The target is the probable nicotinate-nucleotide adenylyltransferase of *Carboxydothermus hydrogenoformans*, an enzyme of NAD biosynthesis; the chain modelled here may be only one domain of it.

Target sequence: MAGAKIGIFGGSFNPVHLGHLVLAREAFWQAKLNQVIFIPAKIPPHKKEGVISEQHRFQMLRLALKKYPEFSVSNIEFLRDKPSYTFDTVEELKLLYPHDELYFITGADGLLEITGWYRGEELLKKIPIIAVSRAGVSKEVFLNQVQYLKNRYRAQIIVVEMPEIGISSSLIRQRIREKLPYSHLIPVEVYDYIVANNLYR

The binder is a nanobody, a single antibody domain that usually reads its target through three loops, CDR1, CDR2 and CDR3.

Starting binder sequence: QVQLQESGGGLVQAGGSLRLSCAASGTTISKYTVGWYRQAPGKERELVAGIKDEDNTGYADSVKSRFTISRDNAKNTVYLQMNSLKPEDTAVYYCAAVDKRTISQFYWGQGTQVTVSS

A model of the two together, with the target as the first chain:
Amino acid sequence: MAGAKIGIFGGSFNPVHLGHLVLAREAFWQAKLNQVIFIPAKIPPHKKEGVISEQHRFQMLRLALKKYPEFSVSNIEFLRDKPSYTFDTVEELKLLYPHDELYFITGADGLLEITGWYRGEELLKKIPIIAVSRAGVSKEVFLNQVQYLKNRYRAQIIVVEMPEIGISSSLIRQRIREKLPYSHLIPVEVYDYIVANNLYR
Amino acid sequence: QVQLQESGGGLVQAGGSLRLSCAASGTTISKYTVGWYRQAPGKERELVAGIKDEDNTGYADSVKSRFTISRDNAKNTVYLQMNSLKPEDTAVYYCAAVDKRTISQFYWGQGTQVTVSS
């Protein structure tokens, strides 16, 4: 029996927002995935400035994804004593889902930086990449990077285009601090959770 | 709710065998993908074997062909058969379970010590 095609979407999700959901939906549809797993990162203590707890980020993801049966959230990176590297997380998932096809979903920023990640060159050889084109990186720079990684590392890369969406977690956090409206940038369940827990103030 | 208890660890001579057990309570283990992890002193925890279903298993290169993961649904238990043990297999072994359908939260046992002497 053929395995499922599973997208792996890592990030801080601080908080998760509508831009993340659009990105995951476009990757799901265009790359013909059966499932997307959101993996909130375990953040090193010295890099935790402005990042709320793992438990809050995990719960907000669970709430945001509740009505999407094709999406789920995993706490796999929270299980380590040390901050997780993407390479290690991918290796672990490949052993847990040995007959499934895993795909690593990243945006343009991640694609530009991936060779500098811990064992990033090995990662490029071990897992197909879903590279999502988005605002903030020129199409030329993005596509040149795609070709470079394919030629230099024989990377398997699926290019996904999404609508330009200027929503970021940092924008949302800034609006919360400045007491400006932000509820339209996130799912209502995440908004309710942020308010109920007085987050990002 | 989901509780996992490892057993079967101990002291064994190099070349010997051990069978670890991961017994589940509060749930049916077959709902889960189960992994066996190990952590040697001074090293990071590593996944050595996983089982999603009886014919869907994966192994780390360091243990391939020597370790076999299996599940007994009637006993609600996952096993790790460890053959041809080496001193470098010395570690605390943990089982962990994650719901196959949602792939959401991992549940951990408390660990069992395996010591392989030369």

Residues are numbered sequentially along each chain, not by an antibody scheme. Every structure and every outcome below is computed, not measured: a change in binding means a change in how favorably a model judges the interface.

The site on the target has a greasy center and a polar rim. Target residues Ile76, Leu79, Leu95 and Leu96 lie on helices and offer nonpolar surface. The loop from Tyr97 to Asp100 adds an aromatic ring, a proline, a histidine and a negative charge. Glu92 and Lys82 supply further charge.

In the starting model, binder Phe106 in CDR3 packs against target Ile76, Leu79 and Leu96, while Ile103 covers Ile37 and Tyr97. From CDR2, Lys52 forms a salt bridge with target Asp100, and Asn56 rests on Pro98 and His99. Thr33 in CDR1 sits on Leu96. The framework helps too: Tyr37 hydrogen-bonds to Glu92, Leu47 packs on Glu92, Leu95 and Leu96, Glu44 lies along Lys82, and Trp108 meets Leu79.

This starting design is the first baseline. Each variant is compared with the current baseline and replaces it only if it ranks better.

### Variant 1: Y59T and F106M

This variant pairs Y59T in CDR2 with F106M in CDR3, and it ranks far worse than the baseline, which stays. Tyr59 makes only slight contact with target Leu95, whereas Phe106 packs on Ile76, Leu79 and Leu96. With both mutations, the model no longer places either residue reliably. Methionine is nonpolar but lacks phenylalanine's ring, which may matter on this greasy patch, though the pair alone cannot say which mutation does the harm.

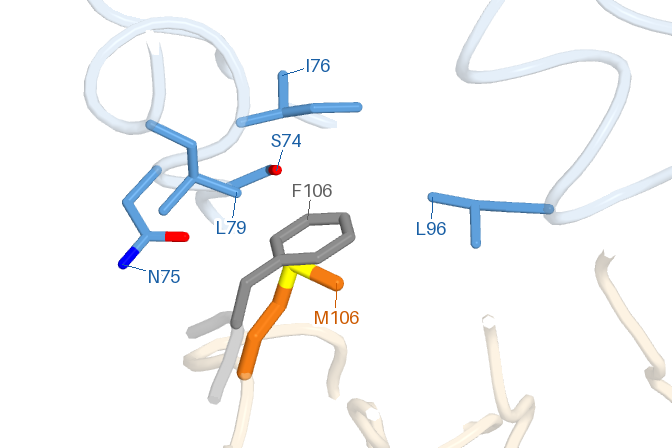
F106M, with the old side chain in gray, the new one in orange and target residues Ile76, Leu79 and Leu96 among those in blue. These views use one predicted model apiece and draw its polar contacts as dashes; the text follows the consensus of the predictions, so the two can differ.

### Variant 2: G58F and S104W

Here G58F in CDR2 joins S104W in CDR3. The calculation strongly disfavors the pair, and the baseline is kept. Gly58 lightly touches target Leu95 and Pro98; Ser104 does the same with Phe58, Val73, Ser74 and Asn75. Neither replacement has a trustworthy position in the model. Two small residues become large aromatic ones, so crowding is a plausible cause, but the blame cannot be divided.

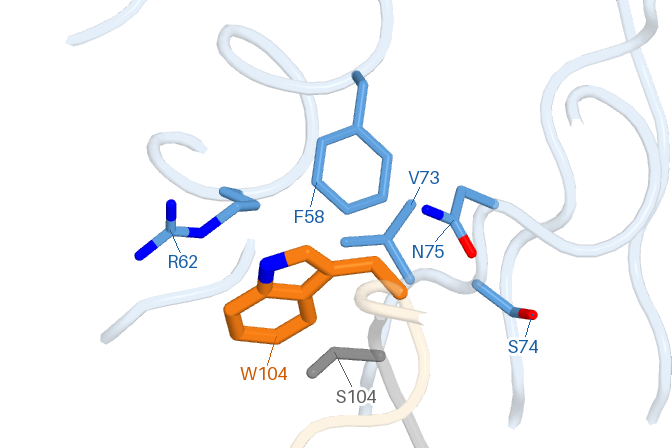
S104W, laid onto the earlier design's pose, with target residues Phe58, Val73, Ser74 and Asn75.

### Variant 3: G50Y and T102Y

The mutations are G50Y in CDR2 and T102Y in CDR3, and the modelled interaction becomes far weaker. The baseline does not change. Gly50 grazes target Leu95, and Thr102 hydrogen-bonds through its backbone to Ser72. The variant's model gives no dependable placement for either tyrosine. Both positions gain a bulky ring where a small residue had fitted, which may push the surfaces apart.

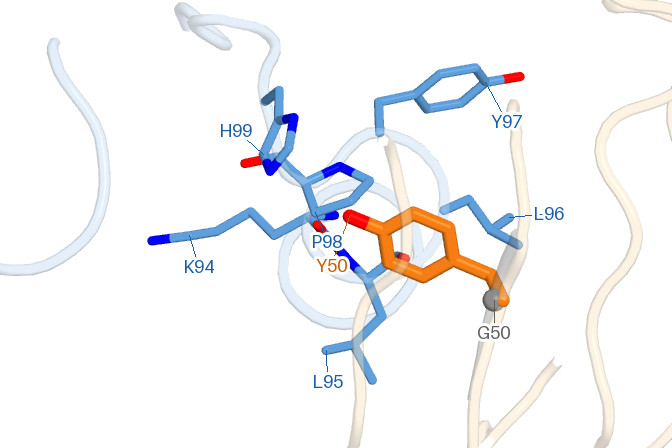
G50Y, laid onto the earlier design's pose, with target residues Leu95, Leu96, Tyr97 and Pro98 among those drawn.

### Variant 4: K52Y and N56W

Both mutations, K52Y and N56W, fall in CDR2, and together they rank far worse, so the baseline stands. Lys52 packs on target Tyr97 and forms a salt bridge with Asp100, while Asn56 packs on Pro98 and His99. Neither new aromatic residue is placed with confidence. Tyrosine cannot replace lysine's positive charge opposite Asp100, a likely part of the loss; the share due to N56W remains unknown.

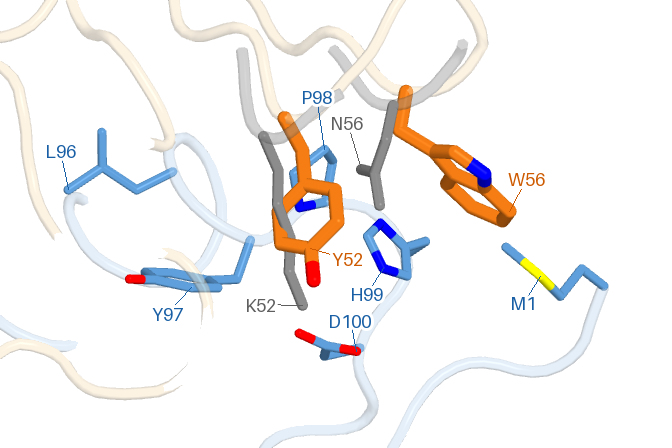
K52Y and N56W, with target residues Tyr97, Pro98, His99 and Asp100 among those drawn.

### Variant 5: Y59T

Y59T now appears alone, in CDR2. It is predicted to bind better than the baseline and becomes the new one. The contacts say little about why: Tyr59 brushes target Leu95, and so does Thr59. Perhaps the smaller side chain simply sits more easily at this edge. The result also sheds light on the first variant: since Y59T helps by itself, F106M is the probable source of that loss.

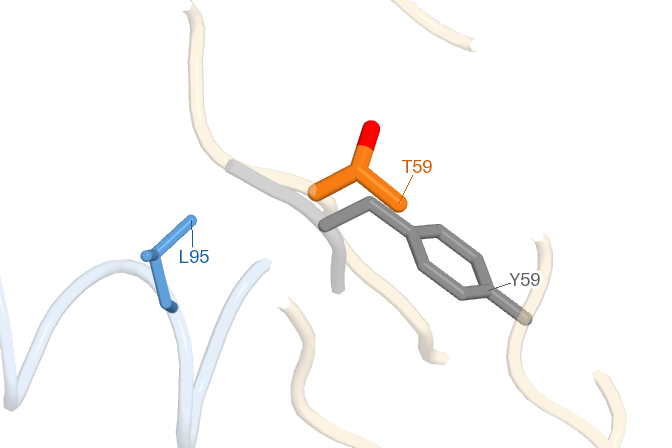
Y59T, with target residue Leu95.

### Variant 6: G58R and S104G

With G58R in CDR2 and S104G in CDR3, the variant ranks far worse, and the Thr59 design remains the baseline. Gly58 has light contact with target Leu95 and Pro98, and Ser104 with Phe58, Val73, Ser74 and Asn75. Confidence in both positions is lost. Arginine brings length and charge to a spot that held no side chain, while glycine removes serine's hydroxyl; either change could be responsible.

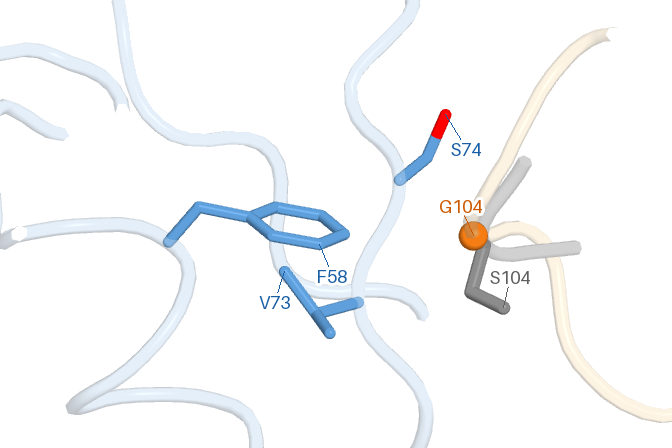
S104G, with target residues Phe58, Val73 and Ser74.

### Variant 7: D99K

D99K reverses a charge in CDR3, and the calculation disfavors it by a large margin. The baseline is unchanged. Asp99 has no lasting contact with the target, and Lys99 manages only a light touch on Tyr97. Direct contacts therefore don't explain the size of the drop. Asp99 may instead matter within the binder, where its negative charge could help hold the loop.

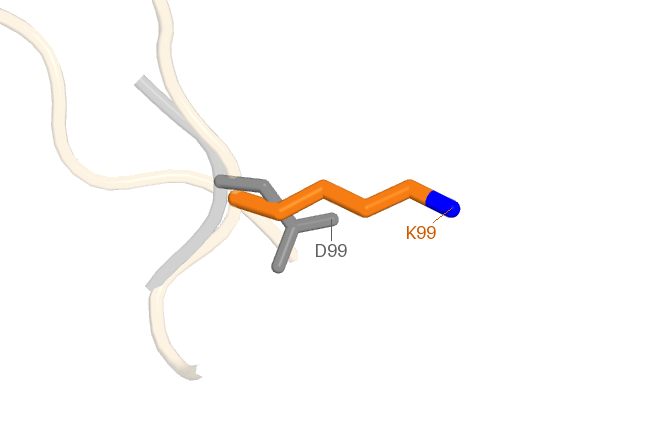
D99K, with no target residue close enough to be drawn.

### Variant 8: T33V

In CDR1, T33V exchanges a hydroxyl for a methyl group at nearly constant size. The variant ranks worse, and the baseline is retained. Thr33 packs on target Leu96, and Val33 does too; elsewhere, binder Ile103 even gains packing on Ser74. The listed contacts thus don't account for the loss. The missing hydroxyl is the obvious chemical difference, so its polarity may be useful here.

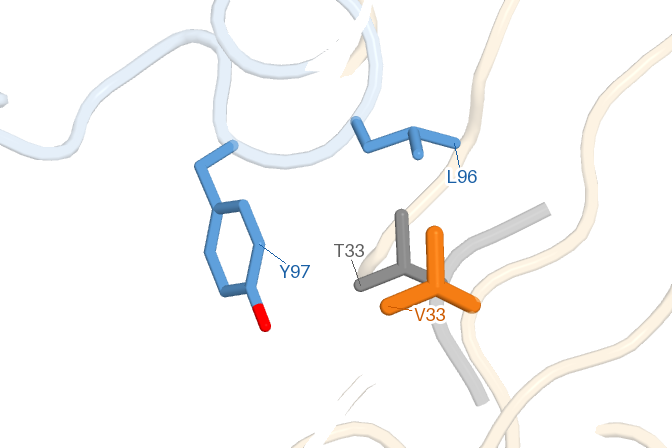
T33V, with target residues Leu96 and Tyr97.

### Variant 9: D99F

D99F puts an aromatic ring at the CDR3 position where lysine was tried, and its modelled interaction is far weaker than the baseline's, which is kept. Asp99 has no steady partner on the target, and Phe99 has no reliable pose. Lysine and phenylalanine share little except the absence of a negative charge, which fits the idea that the acid itself is useful, even without touching the target.

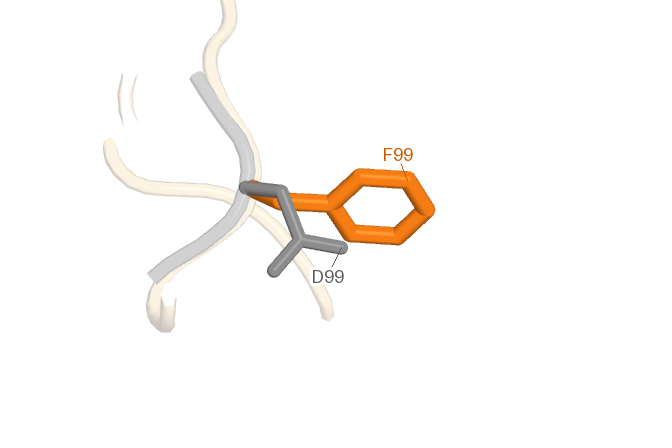
D99F, with no target residue close enough to be drawn.

### Variant 10: R101T

R101T shortens a CDR3 side chain and removes its charge. This variant ranks worse, so the baseline carries on. Arg101 lies lightly against target Gln35 and Ser72; Thr101 has a backbone hydrogen bond to Gln35. That apparent gain doesn't rescue the prediction. Losing arginine's reach and positive charge may cost more, although the contacts don't prove it.

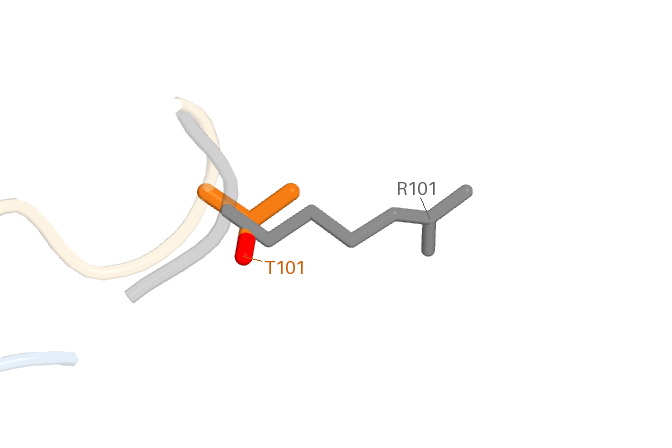
R101T, with no target residue close enough to be drawn.

### Variant 11: G35R

G35R places a long, charged side chain in CDR1, and it is predicted to bind far worse. Nothing is carried forward. Gly35 has no steady contact with the target, and the model cannot settle Arg35 with confidence. Glycine has no side chain at all, so the likeliest problem is lack of room for a large one.

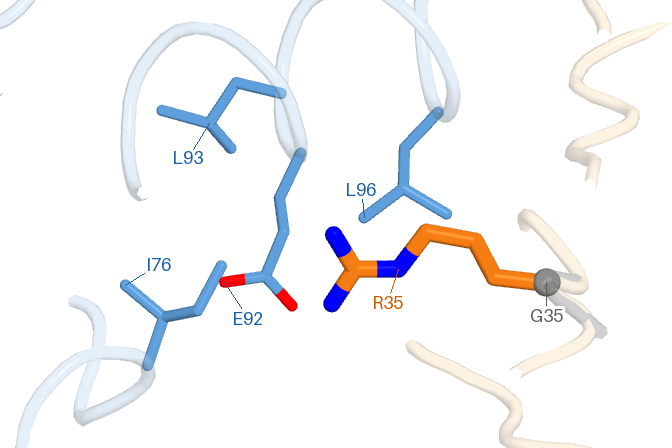
G35R, laid onto the earlier design's pose, with target residues Ile76, Glu92, Leu93 and Leu96.

### Variant 12: G35P and G50L

Two glycines are replaced, by G35P in CDR1 and G50L in CDR2. The variant falls far below the baseline, which remains in place. Gly35 has no steady target contact, and Gly50 only skims Leu95; neither replacement is modelled reliably. Proline is rigid and leucine bulky, so both give up glycine's freedom and small size. Which one matters more is not resolved.

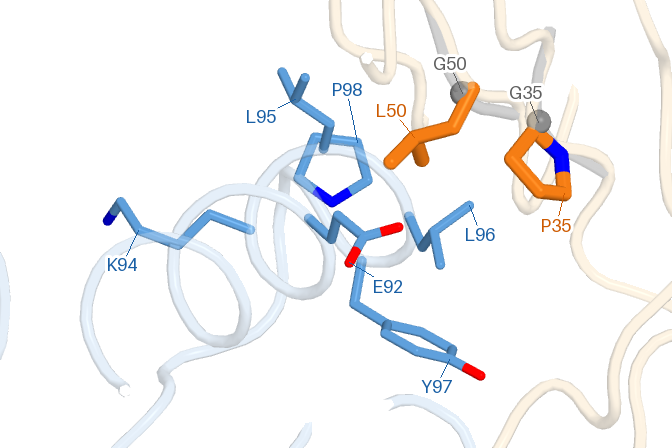
G35P and G50L, laid onto the earlier design's pose, with target residues Glu92, Leu95, Leu96 and Tyr97 among those drawn.

### Variant 13: T102S

T102S trims one methyl group from a CDR3 side chain. The modelled interaction gets stronger, and this variant becomes the baseline. Thr102 lightly touches target Ser72 and Val73, whereas Ser102 has light contact with Ile37, Ser72, Val73, Ser74 and Tyr97. Serine keeps the hydroxyl in a smaller frame, which may let the loop settle closer.

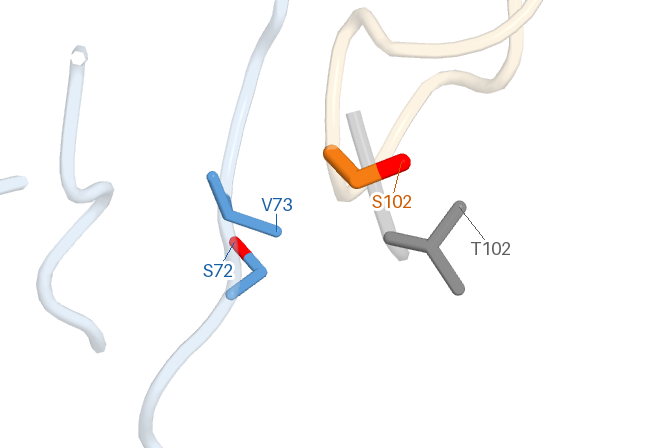
T102S, with target residues Ser72 and Val73.

### Variant 14: N56M and G58L

N56M and G58L both alter CDR2, and the pair ranks far worse than the baseline, which holds. Asn56 packs on target His99 and its side chain hydrogen-bonds to that residue's backbone; Gly58 just meets Leu95 and Pro98. Neither new residue has a dependable pose. Methionine brings neither asparagine's polarity nor a charge to this polar rim, a possible cause, but G58L also adds bulk.

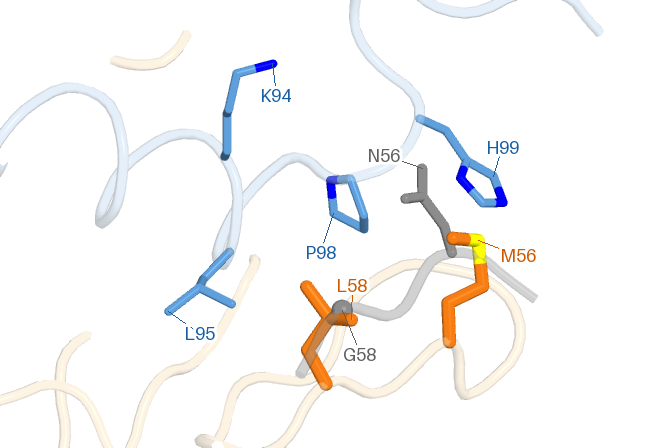
N56M and G58L, with target residues Lys94, Leu95, Pro98 and His99.

### Variant 15: S104G

S104G is now tested alone in CDR3, and it is strongly disfavored by the calculation. The baseline stays. Ser104 makes a backbone hydrogen bond to target Asn75; Gly104 keeps only light contact with Phe58, Val73, Ser74 and Asn75. Nearby, Lys100 and Arg101 lose backbone hydrogen bonds to Tyr97, and Arg101's side chain loses one to the backbone of Pro69. Asn56 gains a hydrogen bond to His99 and Trp108 packs on Leu79, without making up the difference. Glycine's extra flexibility may loosen the loop.

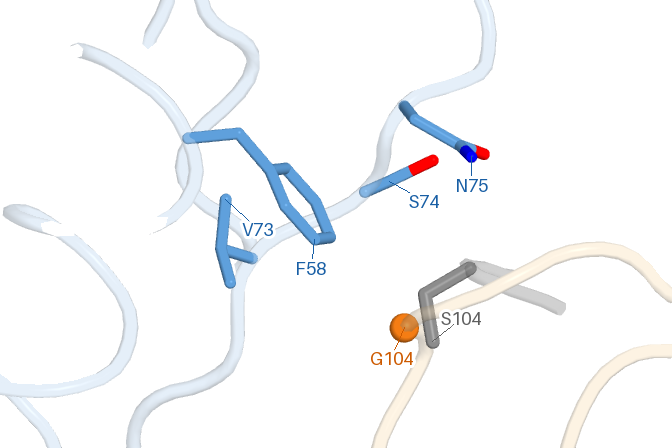
S104G, with target residues Phe58, Val73, Ser74 and Asn75.

### Variant 16: T57M and F106T

This variant combines T57M in CDR2 with F106T in CDR3. It ranks far worse, leaving the baseline as it was. Thr57 lightly touches target Pro98 and His99, and Phe106 packs on Leu79. Neither replacement is placed confidently. Threonine, like methionine before it, lacks an aromatic ring at position 106, which may explain much of the loss, though T57M is not tested separately.

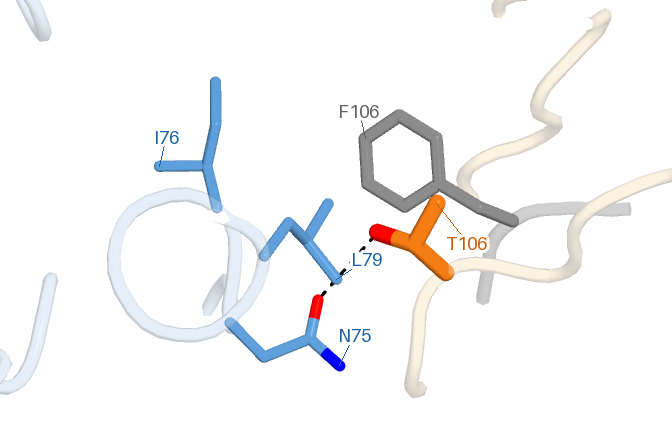
F106T, with target residues Asn75, Ile76 and Leu79.

### Variant 17: N56R and I103L

N56R in CDR2 comes with I103L in CDR3, and the variant ranks better, becoming the baseline. Asn56's packing and hydrogen bond at target His99 give way to a salt bridge between Arg56 and Asp100. Leu103 keeps the backbone hydrogen bond to Ser74 and the packing on Leu96 and Tyr97, but not Ile103's contact with Ile76. Lys52 gains packing on Pro98, while Lys100 loses its backbone hydrogen bond to Tyr97. The new opposite-charge pair is a reasonable source of the gain, but the two mutations are not separated.

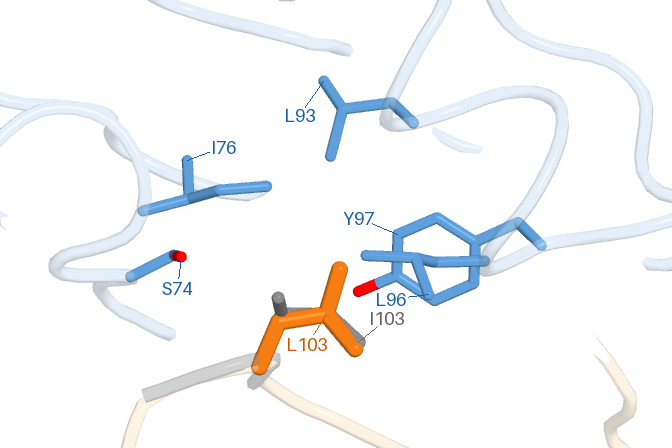
I103L, with target residues Ser74, Ile76, Leu96 and Tyr97 among those drawn.

### The final design

The last baseline is the best design overall. It carries Y59T, T102S, N56R and I103L, and it ranks far better than the start, with an interface the model predicts confidently.

Final binder sequence: QVQLQESGGGLVQAGGSLRLSCAASGTTISKYTVGWYRQAPGKERELVAGIKDEDRTGTADSVKSRFTISRDNAKNTVYLQMNSLKPEDTAVYYCAAVDKRSLSQFYWGQGTQVTVSS

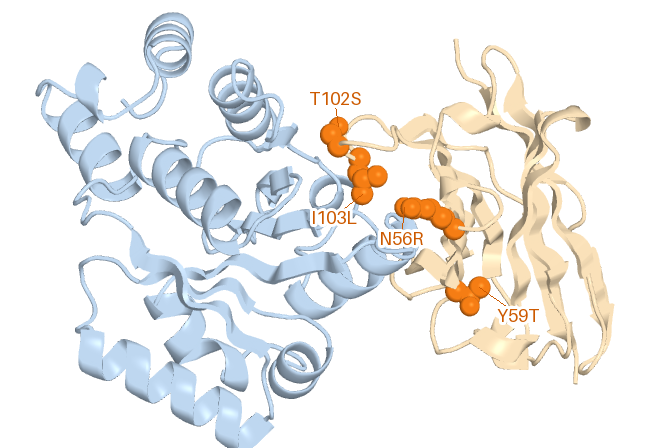
The whole final complex, with the target in pale blue, the binder in pale orange and the side chains that differ from the start as orange spheres.

### What this target wants from a binder

The predictions favor a greasy center ringed by matched charges. At the center, position 106 calls for phenylalanine: methionine and threonine both appear in much weaker variants, and the case against methionine is the clearer one. Position 103 accepts a branched nonpolar side chain, leucine or isoleucine, over target Leu96 and Tyr97. Framework residues Tyr37, Leu47 and Glu44 keep their contacts with Glu92, Leu95, Leu96 and Lys82 in the final model, though none of them is varied.

Around target Asp100, positive charge looks valuable. Lys52 and Arg56 both form salt bridges with it in the final model, and the variant that replaces residues 52 and 56 with aromatic ones fares badly. Arg101 is also worth keeping: in the final model its side chain hydrogen-bonds to the backbone of Pro69.

Elsewhere in CDR3, small details count. Serine is preferred to threonine at 102, and serine at 104 should stay, since glycine alone is costly there and tryptophan appears in a failing pair. Asp99 should also stay, despite having no steady target contact. At the edges, the predictions favor threonine over valine at 33 and over tyrosine at 59.

Finally, avoid bulk where the binder has glycine. Arginine at 35 is harmful by itself. Larger residues at 50 and 58 occur only in weaker variants, but always beside another mutation, so the warning there is sensible rather than proven.